We start with a nanobody whose three CDR loops lie against a largely helical face of UbiX, a flavin prenyltransferase from Alphaproteobacteria.

Here is the target: MTKTRVVLGVSGASGAVLSLAVARHLTSADIEIDLVVSPAARLTLAQECGPDALKELRQSASRHHAPADIGASIASGSVPVSGMIVAPCSMRSLGAIAHGLDDNLLTRAAGVQLKERRPLVLLTREAPLTLAHLRNMTAAAEMGAIILPPVPAFYLNPVNITEIADQIAARAVDCLKVCEPAAKQWHPGNEADPVDRSESKLHIP

And here is the starting binder: QLQLVESGGGLVQAGGSMRLSCAASRNIFFWDMGWHRQAPGKQRELVAKIWFGFTYYADSVKGRFTISRDNTKNTVYLQMNSLKVEDTAVYYCAADHYTRRGDYWGQGTQVTVSS

Here is the predicted structure of the unmutated complex.
Amino acid sequence: MTKTRVVLGVSGASGAVLSLAVARHLTSADIEIDLVVSPAARLTLAQECGPDALKELRQSASRHHAPADIGASIASGSVPVSGMIVAPCSMRSLGAIAHGLDDNLLTRAAGVQLKERRPLVLLTREAPLTLAHLRNMTAAAEMGAIILPPVPAFYLNPVNITEIADQIAARAVDCLKVCEPAAKQWHPGNEADPVDRSESKLHIP
Amino acid sequence: QLQLVESGGGLVQAGGSMRLSCAASRNIFFWDMGWHRQAPGKQRELVAKIWFGFTYYADSVKGRFTISRDNTKNTVYLQMNSLKVEDTAVYYCAADHYTRRGDYWGQGTQVTVSS
């Protein structure tokens, strides 16, 4: 049958590495990606993740759609995607989604998830926040979006930027409910962490 | 499932340069790739690591060694400049993928720096 299919939206907030970490987790779970990258995100990918980042991200996706292509398949609710992650989600994209503007393919595809009652995960990256940002997060959450600011889970003892990005990405993918949970969990009692980072020779103390 | 093959080691004079290569059997862009070394009688230590556009270097090699990769050739390089006798070791290429347990390792390549 068909593989699970999700949309990955990449907008221009700082944290472009989150898009790469999410793509890594989706592809490792054998999930097909429909990719939309905003013009601003092309810049942040290159600046933050190097000159090959956009090309490699596109190569990991099953489909890449231009942000201006409002006629793309993912603009229609009849296309059976299982949900969407926006990583990172800019405050501009948040505002447009919260108010149903549908002014580009990224915001339109997000609106499609909401109207079809599919998971929509927004990695809202901004600090500090204005009242308008908080109100937009509230409005998006009331509409059913999952607001997941990309903050470190310090209790997981991350030791480098790579590990932080992967932990946030794993949590975002888990919120889609499309595969077995991969994010580290707090284990009250006797269960072991499903990923044992202490065995990695590339782990930097 | 992932195979790593190092090459490029050998004998070099102190102050010289050498480039190590690590050929991977598949695309490695999403893998954390690194070089470790083990001198005689010492524990294996991380030398350099590359992940997406980020790099890490042990203090002992900063400014002298450069890790890079060519994603079209699935190959990671370690450029070693201003070599010192204490850089003498077996150098191992390693790969780790955050969503999987354990590392993948090459067989190692000997680097010998003579005074």

Every structure and outcome we discuss is computed, with no experiment to confirm it. Numbering runs sequentially along each chain, not by an antibody scheme.

The binder's F29 and F30 in CDR1, and F52 and F54 in CDR2, cover a patch around target V17, L20 and A23. CDR3 reaches target H25, S28 and D166, and all three loops meet target R24. Each variant is built on the best design so far, which we call the reference.

We begin with D32Y+Y56W. In CDR1, D32 forms a salt bridge with target R24, while Y56 in CDR2 rests on target I204. The pair is predicted to hurt binding badly. No reliable pose emerges, so we cannot say which change is responsible.

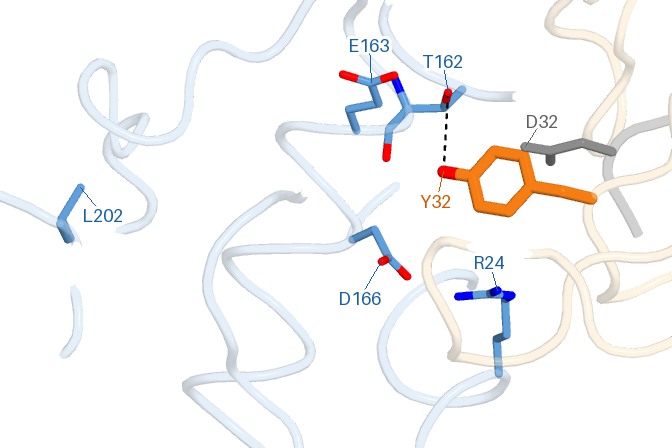
D32Y, with the old side chain gray, the new one orange, and target residues including R24 and D166 blue. Only one of the repeated predictions is pictured each time, with dashes for its possible hydrogen bonds; the discussion ignores those that don't recur across predictions.

Next comes W51D+G102L. W51 in CDR2 leans on target T162, and G102 in CDR3 has no lasting contact. Predicted binding improves, and this becomes the reference. D51 forms a salt bridge with target R24 and a hydrogen bond with target T162, while L102 finds no steady partner. Binder F54 gains target I161 and T162, although binder D32 loses its salt bridge and binder G53 its backbone hydrogen bond to target C49. The new polar contacts plausibly outweigh repulsion from nearby target D166, but neither change is tested alone.

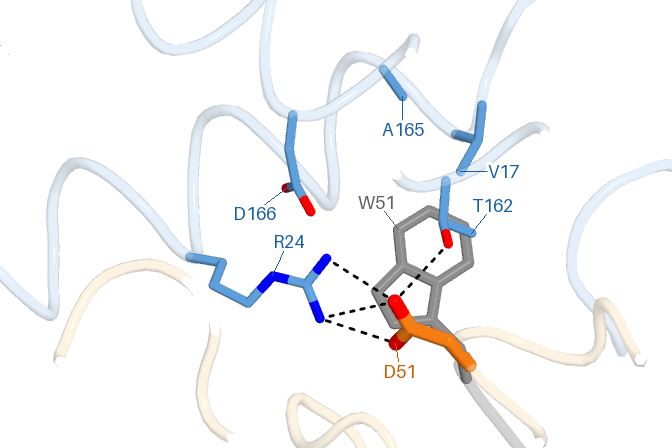
W51D beside target R24, T162 and D166.

Now take D51W+H97D+L102R. D51 holds that salt bridge, H97 in CDR3 also touches target R24, and L102 is free. This binder is expected to stick worse than the reference. The pose shifts, W51 keeps only target T162, and neither D97 nor R102 holds a contact. Giving up both contacts with target R24 may be the cost, even though binder D32 regains its bridge.

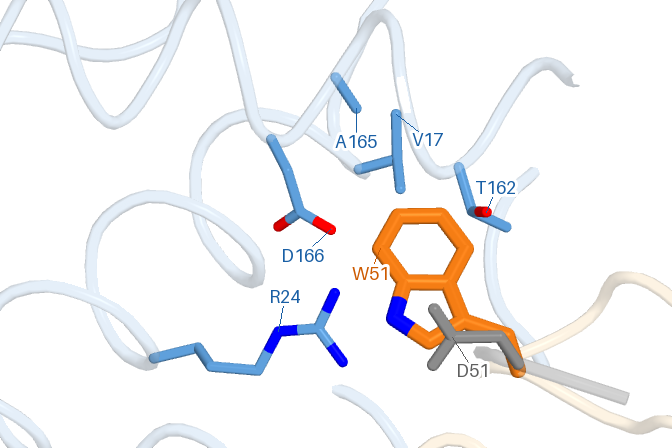
D51W beside target R24, T162 and D166.

R101Y alters a CDR3 residue with no stable target contact in the reference. Predicted affinity decreases sharply. The tyrosine finds no partner either, and the binder moves. The contacts do not explain this loss.

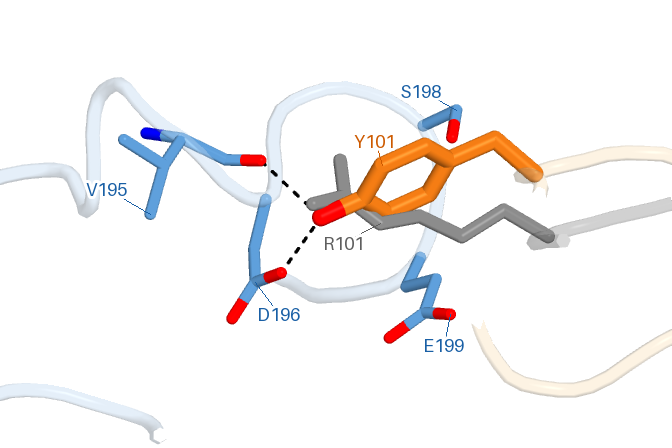
R101Y with target V195, D196, S198 and E199.

Consider F30D+F54M. F30 lies against target L20, A23, R24, E56 and S60, and F54 against target V17, I161 and T162. Together the changes severely hurt modelled binding, leaving no trustworthy pose. A carboxylate is probably costly on a partly nonpolar patch, though the methionine may contribute.

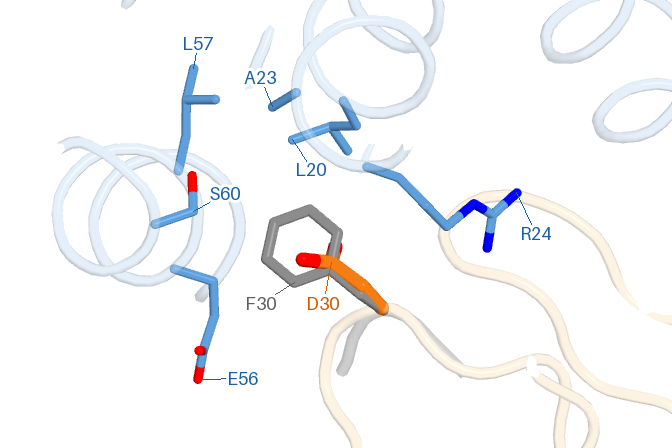
F30D laid onto the earlier design's pose, near target L20, A23, R24 and E56.

In F52M+H97V+R100K, we replace a ring lying among target V17, L20, A21 and R24, a histidine on target R24, and a CDR3 arginine on target S28. Predicted binding suffers greatly, and the binder cannot be placed with confidence. A flexible methionine may fill the ring's space poorly, but it is not tested alone.

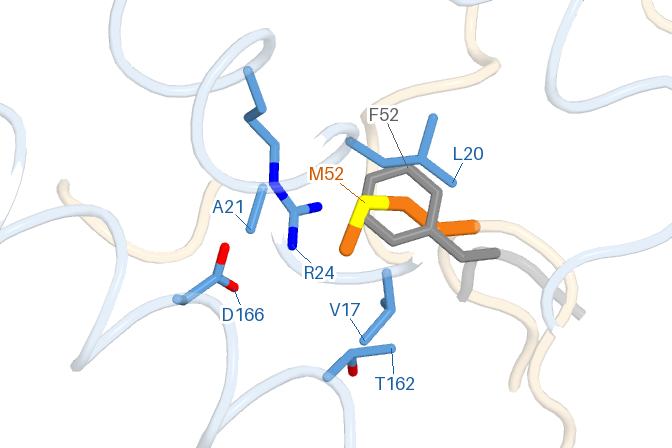
F52M among target V17, L20, A21 and R24.

F52R+Y98W changes the same ring along with Y98 in CDR3, which touches target D166 and hydrogen-bonds to target Q167. This variant is expected to stick far worse than the reference. Its placement is uncertain, so we can only suspect that a charge beside target R24, or the bulkier tryptophan, fits badly.

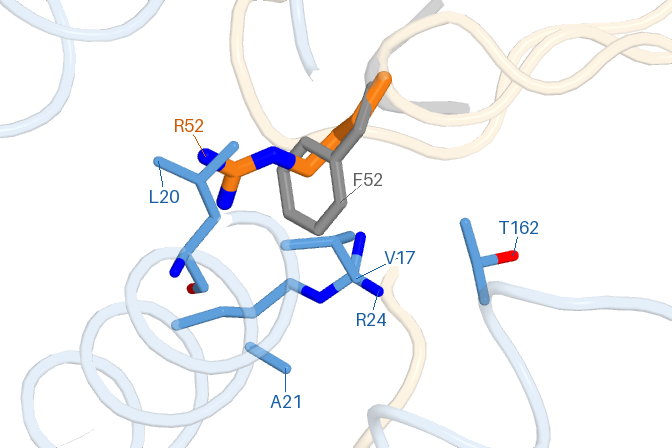
F52R laid onto the earlier design's pose, near target V17, L20 and R24.

With K49V+F54S we turn to CDR2, where K49 grazes target N160 and F54 covers target V17, I161 and T162. Computed affinity drops steeply, with no dependable pose. A likely contributor is that serine is too small and polar to cover that surface.

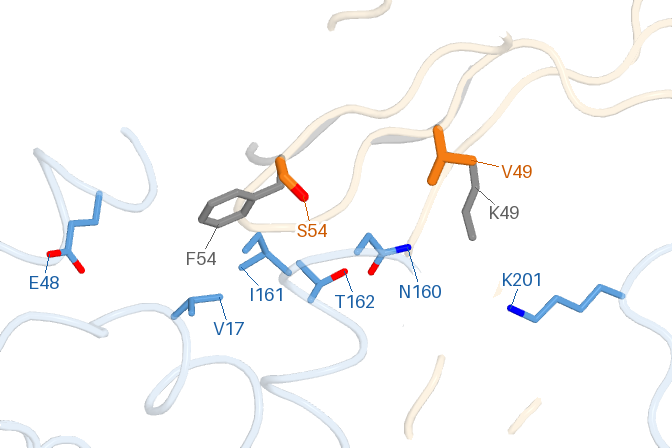
F54S and K49V laid onto the earlier design's pose, near target V17, N160 and I161.

T99V changes a CDR3 threonine that touches target H25 and hydrogen-bonds to target S28. The change is predicted to help binding, and we carry it forward. Valine nestles against target R24, H25 and S28, while binder F30 loses touch with target L20 and E56. Swapping a hydroxyl for a methyl keeps roughly the same shape, so nonpolar packing seems worth more here than the hydrogen bond.

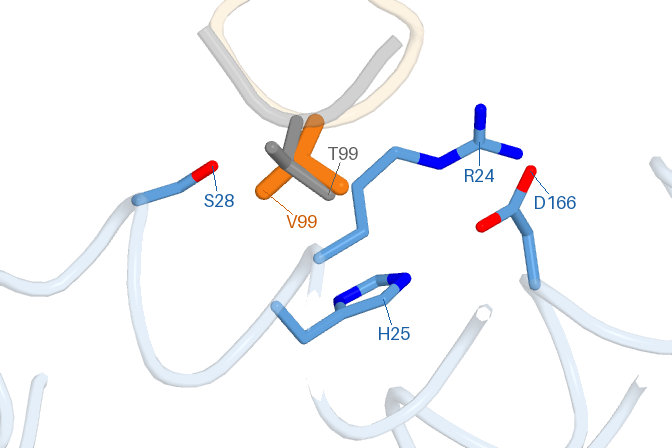
T99V beside target R24, H25 and S28.

Next is W31F+D103T. W31 in CDR1 only brushes target R24, as D103 in CDR3 does target K201 and H203. Modelled binding suffers heavily. F31 remains marginal, T103 has no steady partner, and in the shifted pose binder H97 leaves target R24. One of the old residues may help position the loops.

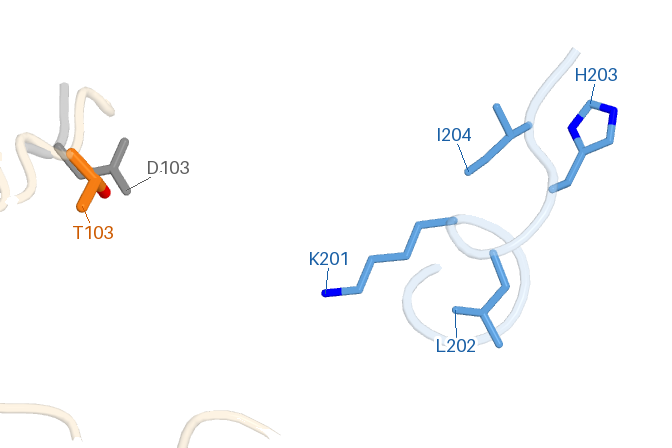
D103T with target K201, L202 and H203.

F30D+Y98Q+V99Q puts polar groups where F30 meets target A23, R24 and S60, Y98 meets target E163 and D166, and V99 meets target R24, H25 and S28. This binder is predicted to hold far less well than the reference. No convincing pose appears, perhaps because too much nonpolar contact goes at once.

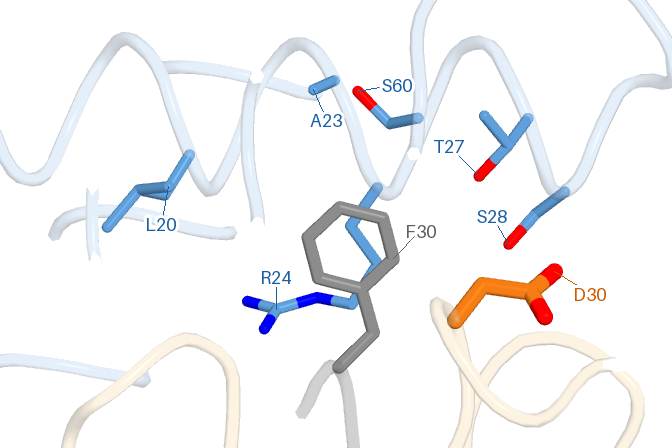
F30D near target A23, R24 and S60.

Then we have F29M+F52L+R100E. F29 sits on target L20, A53 and E56, F52 sits on target V17, L20, R24 and T162, and R100 skims target S28. Expected affinity falls a long way, and the pose is unresolved. Methionine and leucine are still hydrophobic, so ring shape may matter, though the charge reversal clouds that reading.

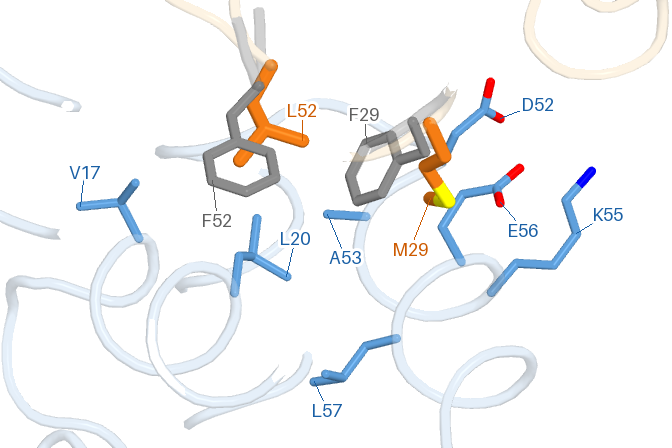
F52L and F29M laid onto the earlier design's pose, near target V17, L20, A53 and E56.

F30L+K49E replaces the ring on target A23, R24 and S60 and the lysine at the edge of target N160. The changes greatly hurt predicted binding. L30 keeps the ring's partners and adds target T27, while E49 has none. The binder shifts, however, and its F54 leaves target V17, so the damage may lie away from the changed residues.

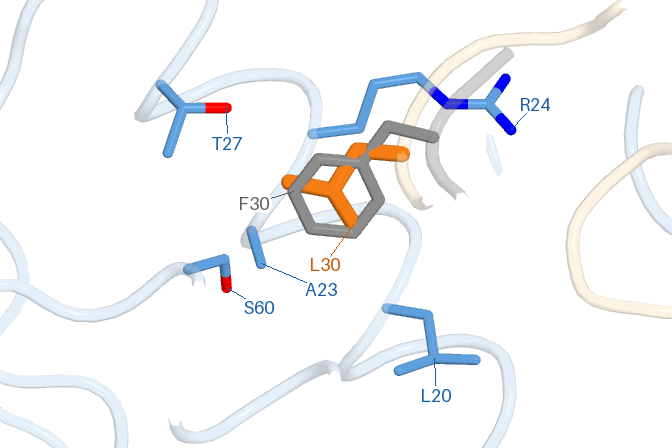
F30L among target A23, R24, T27 and S60.

F30S+D96Y changes that ring again, plus a CDR3 aspartate with no regular target contact. Computed binding suffers badly. S30 touches target R24 and hydrogen-bonds to target T27, but loses target A23 and S60 and the backbone hydrogen bond to target R24. Y96 stays unengaged, and the pose moves. Serine may simply be too small to seat CDR1 as before.

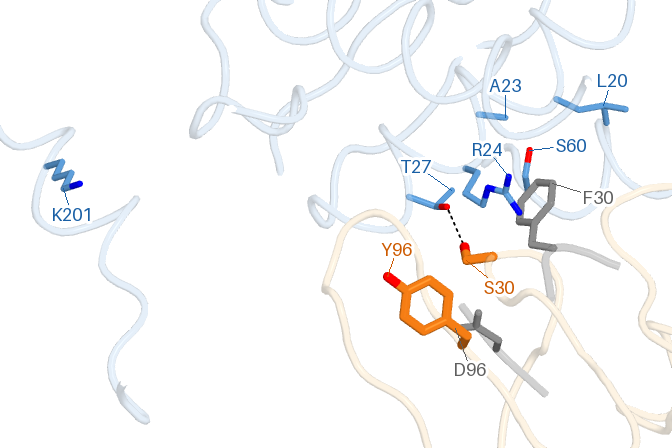
F30S and D96Y with target A23, R24, T27 and K201.

F29H alters just the ring on target L20, A53 and E56. The variant is expected to stick much worse than the reference, and no reliable pose is found. Histidine is also flat and aromatic, which suggests that this site needs phenylalanine's size or hydrophobicity.

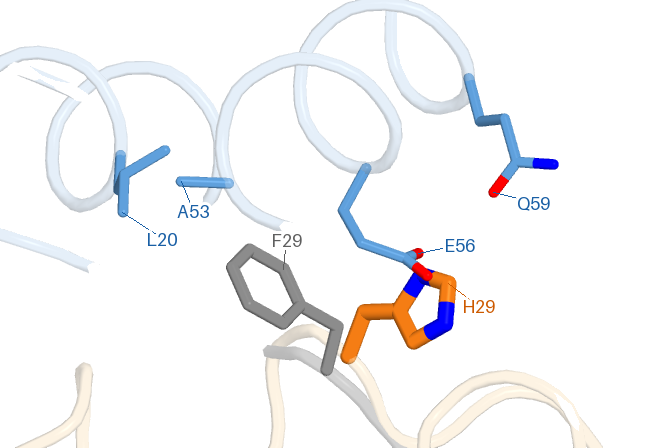
F29H laid onto the earlier design's pose, near target L20, A53 and E56.

In F52I+D103L, the old ring contacts target V17, L20, R24 and T162, and the aspartate lightly touches target K201 and H203. Predicted affinity decreases steeply, with no clear placement. A branched isoleucine may be a poor substitute for a flat ring, although losing D103 could matter too.

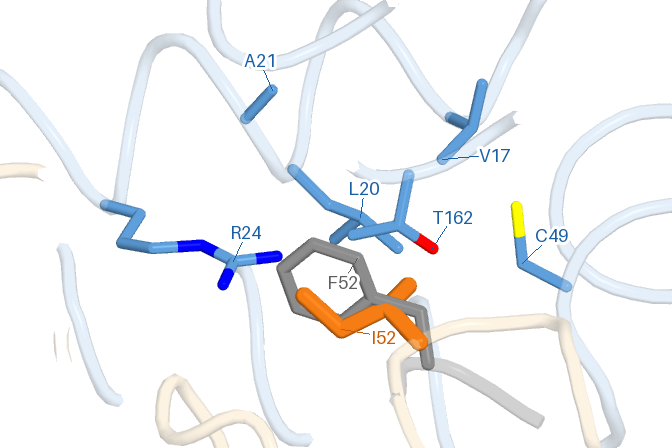
F52I among target V17, L20, R24 and T162.

Now D96R+Y98T, both in CDR3. D96 has no steady partner, and Y98 rests on target E163 and D166. The pair helps modelled binding and joins the reference. The pose shifts and T98 hydrogen-bonds to target D166, while R96 makes no lasting contact. A short hydroxyl side chain may suit this acidic spot, but the arginine could be acting indirectly.

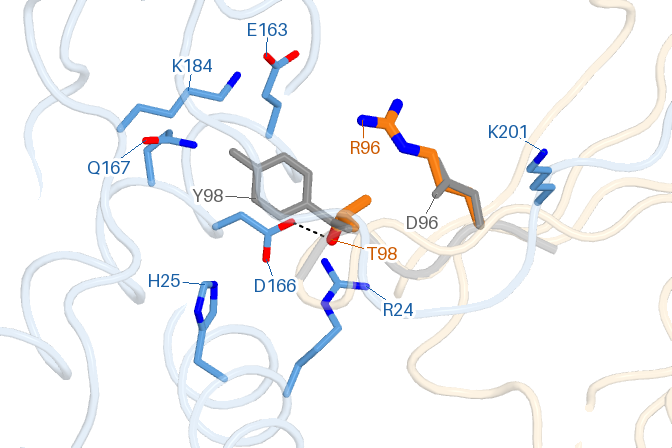
Y98T and D96R with target R24, E163, D166 and Q167.

D32E+G53A+R100K involves all three loops. D32 now lacks a stable contact, G53 just reaches target C49, and R100 lies on target S28. Predicted binding improves, and we keep these changes. As the pose adjusts, binder A53 settles against target C49, K100 stays on target S28, and E32 remains unpaired. The added methyl may fill a small gap, though no variant isolates it.

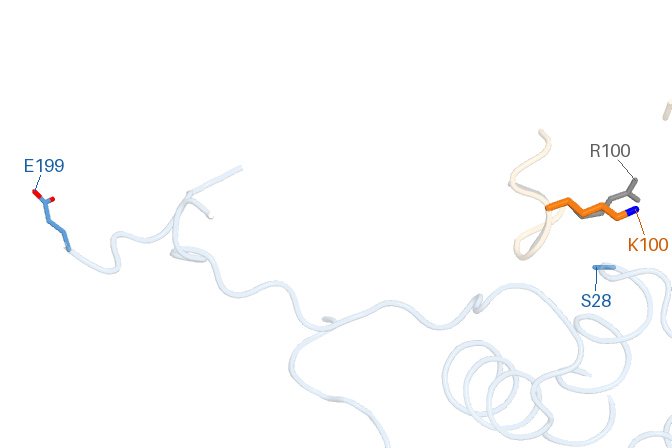
R100K with target S28 and E199.

That makes the best design D32E+W51D+G53A+D96R+Y98T+T99V+R100K+G102L, which has a confidently modelled interface and is predicted to bind far better than the start.

Its sequence is: QLQLVESGGGLVQAGGSMRLSCAASRNIFFWEMGWHRQAPGKQRELVAKIDFAFTYYADSVKGRFTISRDNTKNTVYLQMNSLKVEDTAVYYCAARHTVKRLDYWGQGTQVTVSS

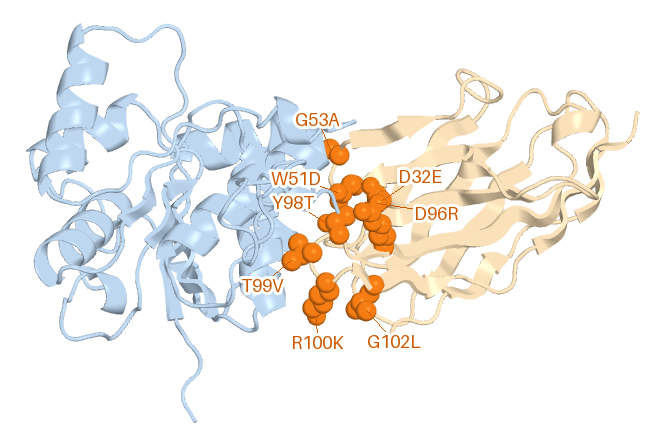
The whole final complex, with the target pale blue, the binder pale orange, and side chains that differ from the start as orange spheres.

So what does this target want? The predictions favor phenylalanines at binder positions 29, 30, 52 and 54, covering the surface around target V17, L20, A23 and I161. Every variant that replaces one fares far worse, although only F29 is tested alone.

Around that core, they favor a small nonpolar valine at binder position 99, against target R24, H25 and S28. With less certainty, since these come from combined changes, they favor aspartate at 51 and histidine at 97 to engage target R24, threonine at 98 to hydrogen-bond with target D166, and alanine at 53 against target C49.

They argue against charged, polar or smaller residues in place of the four rings. They also warn against assuming that a position without contacts is free to change, as binder R101Y shows.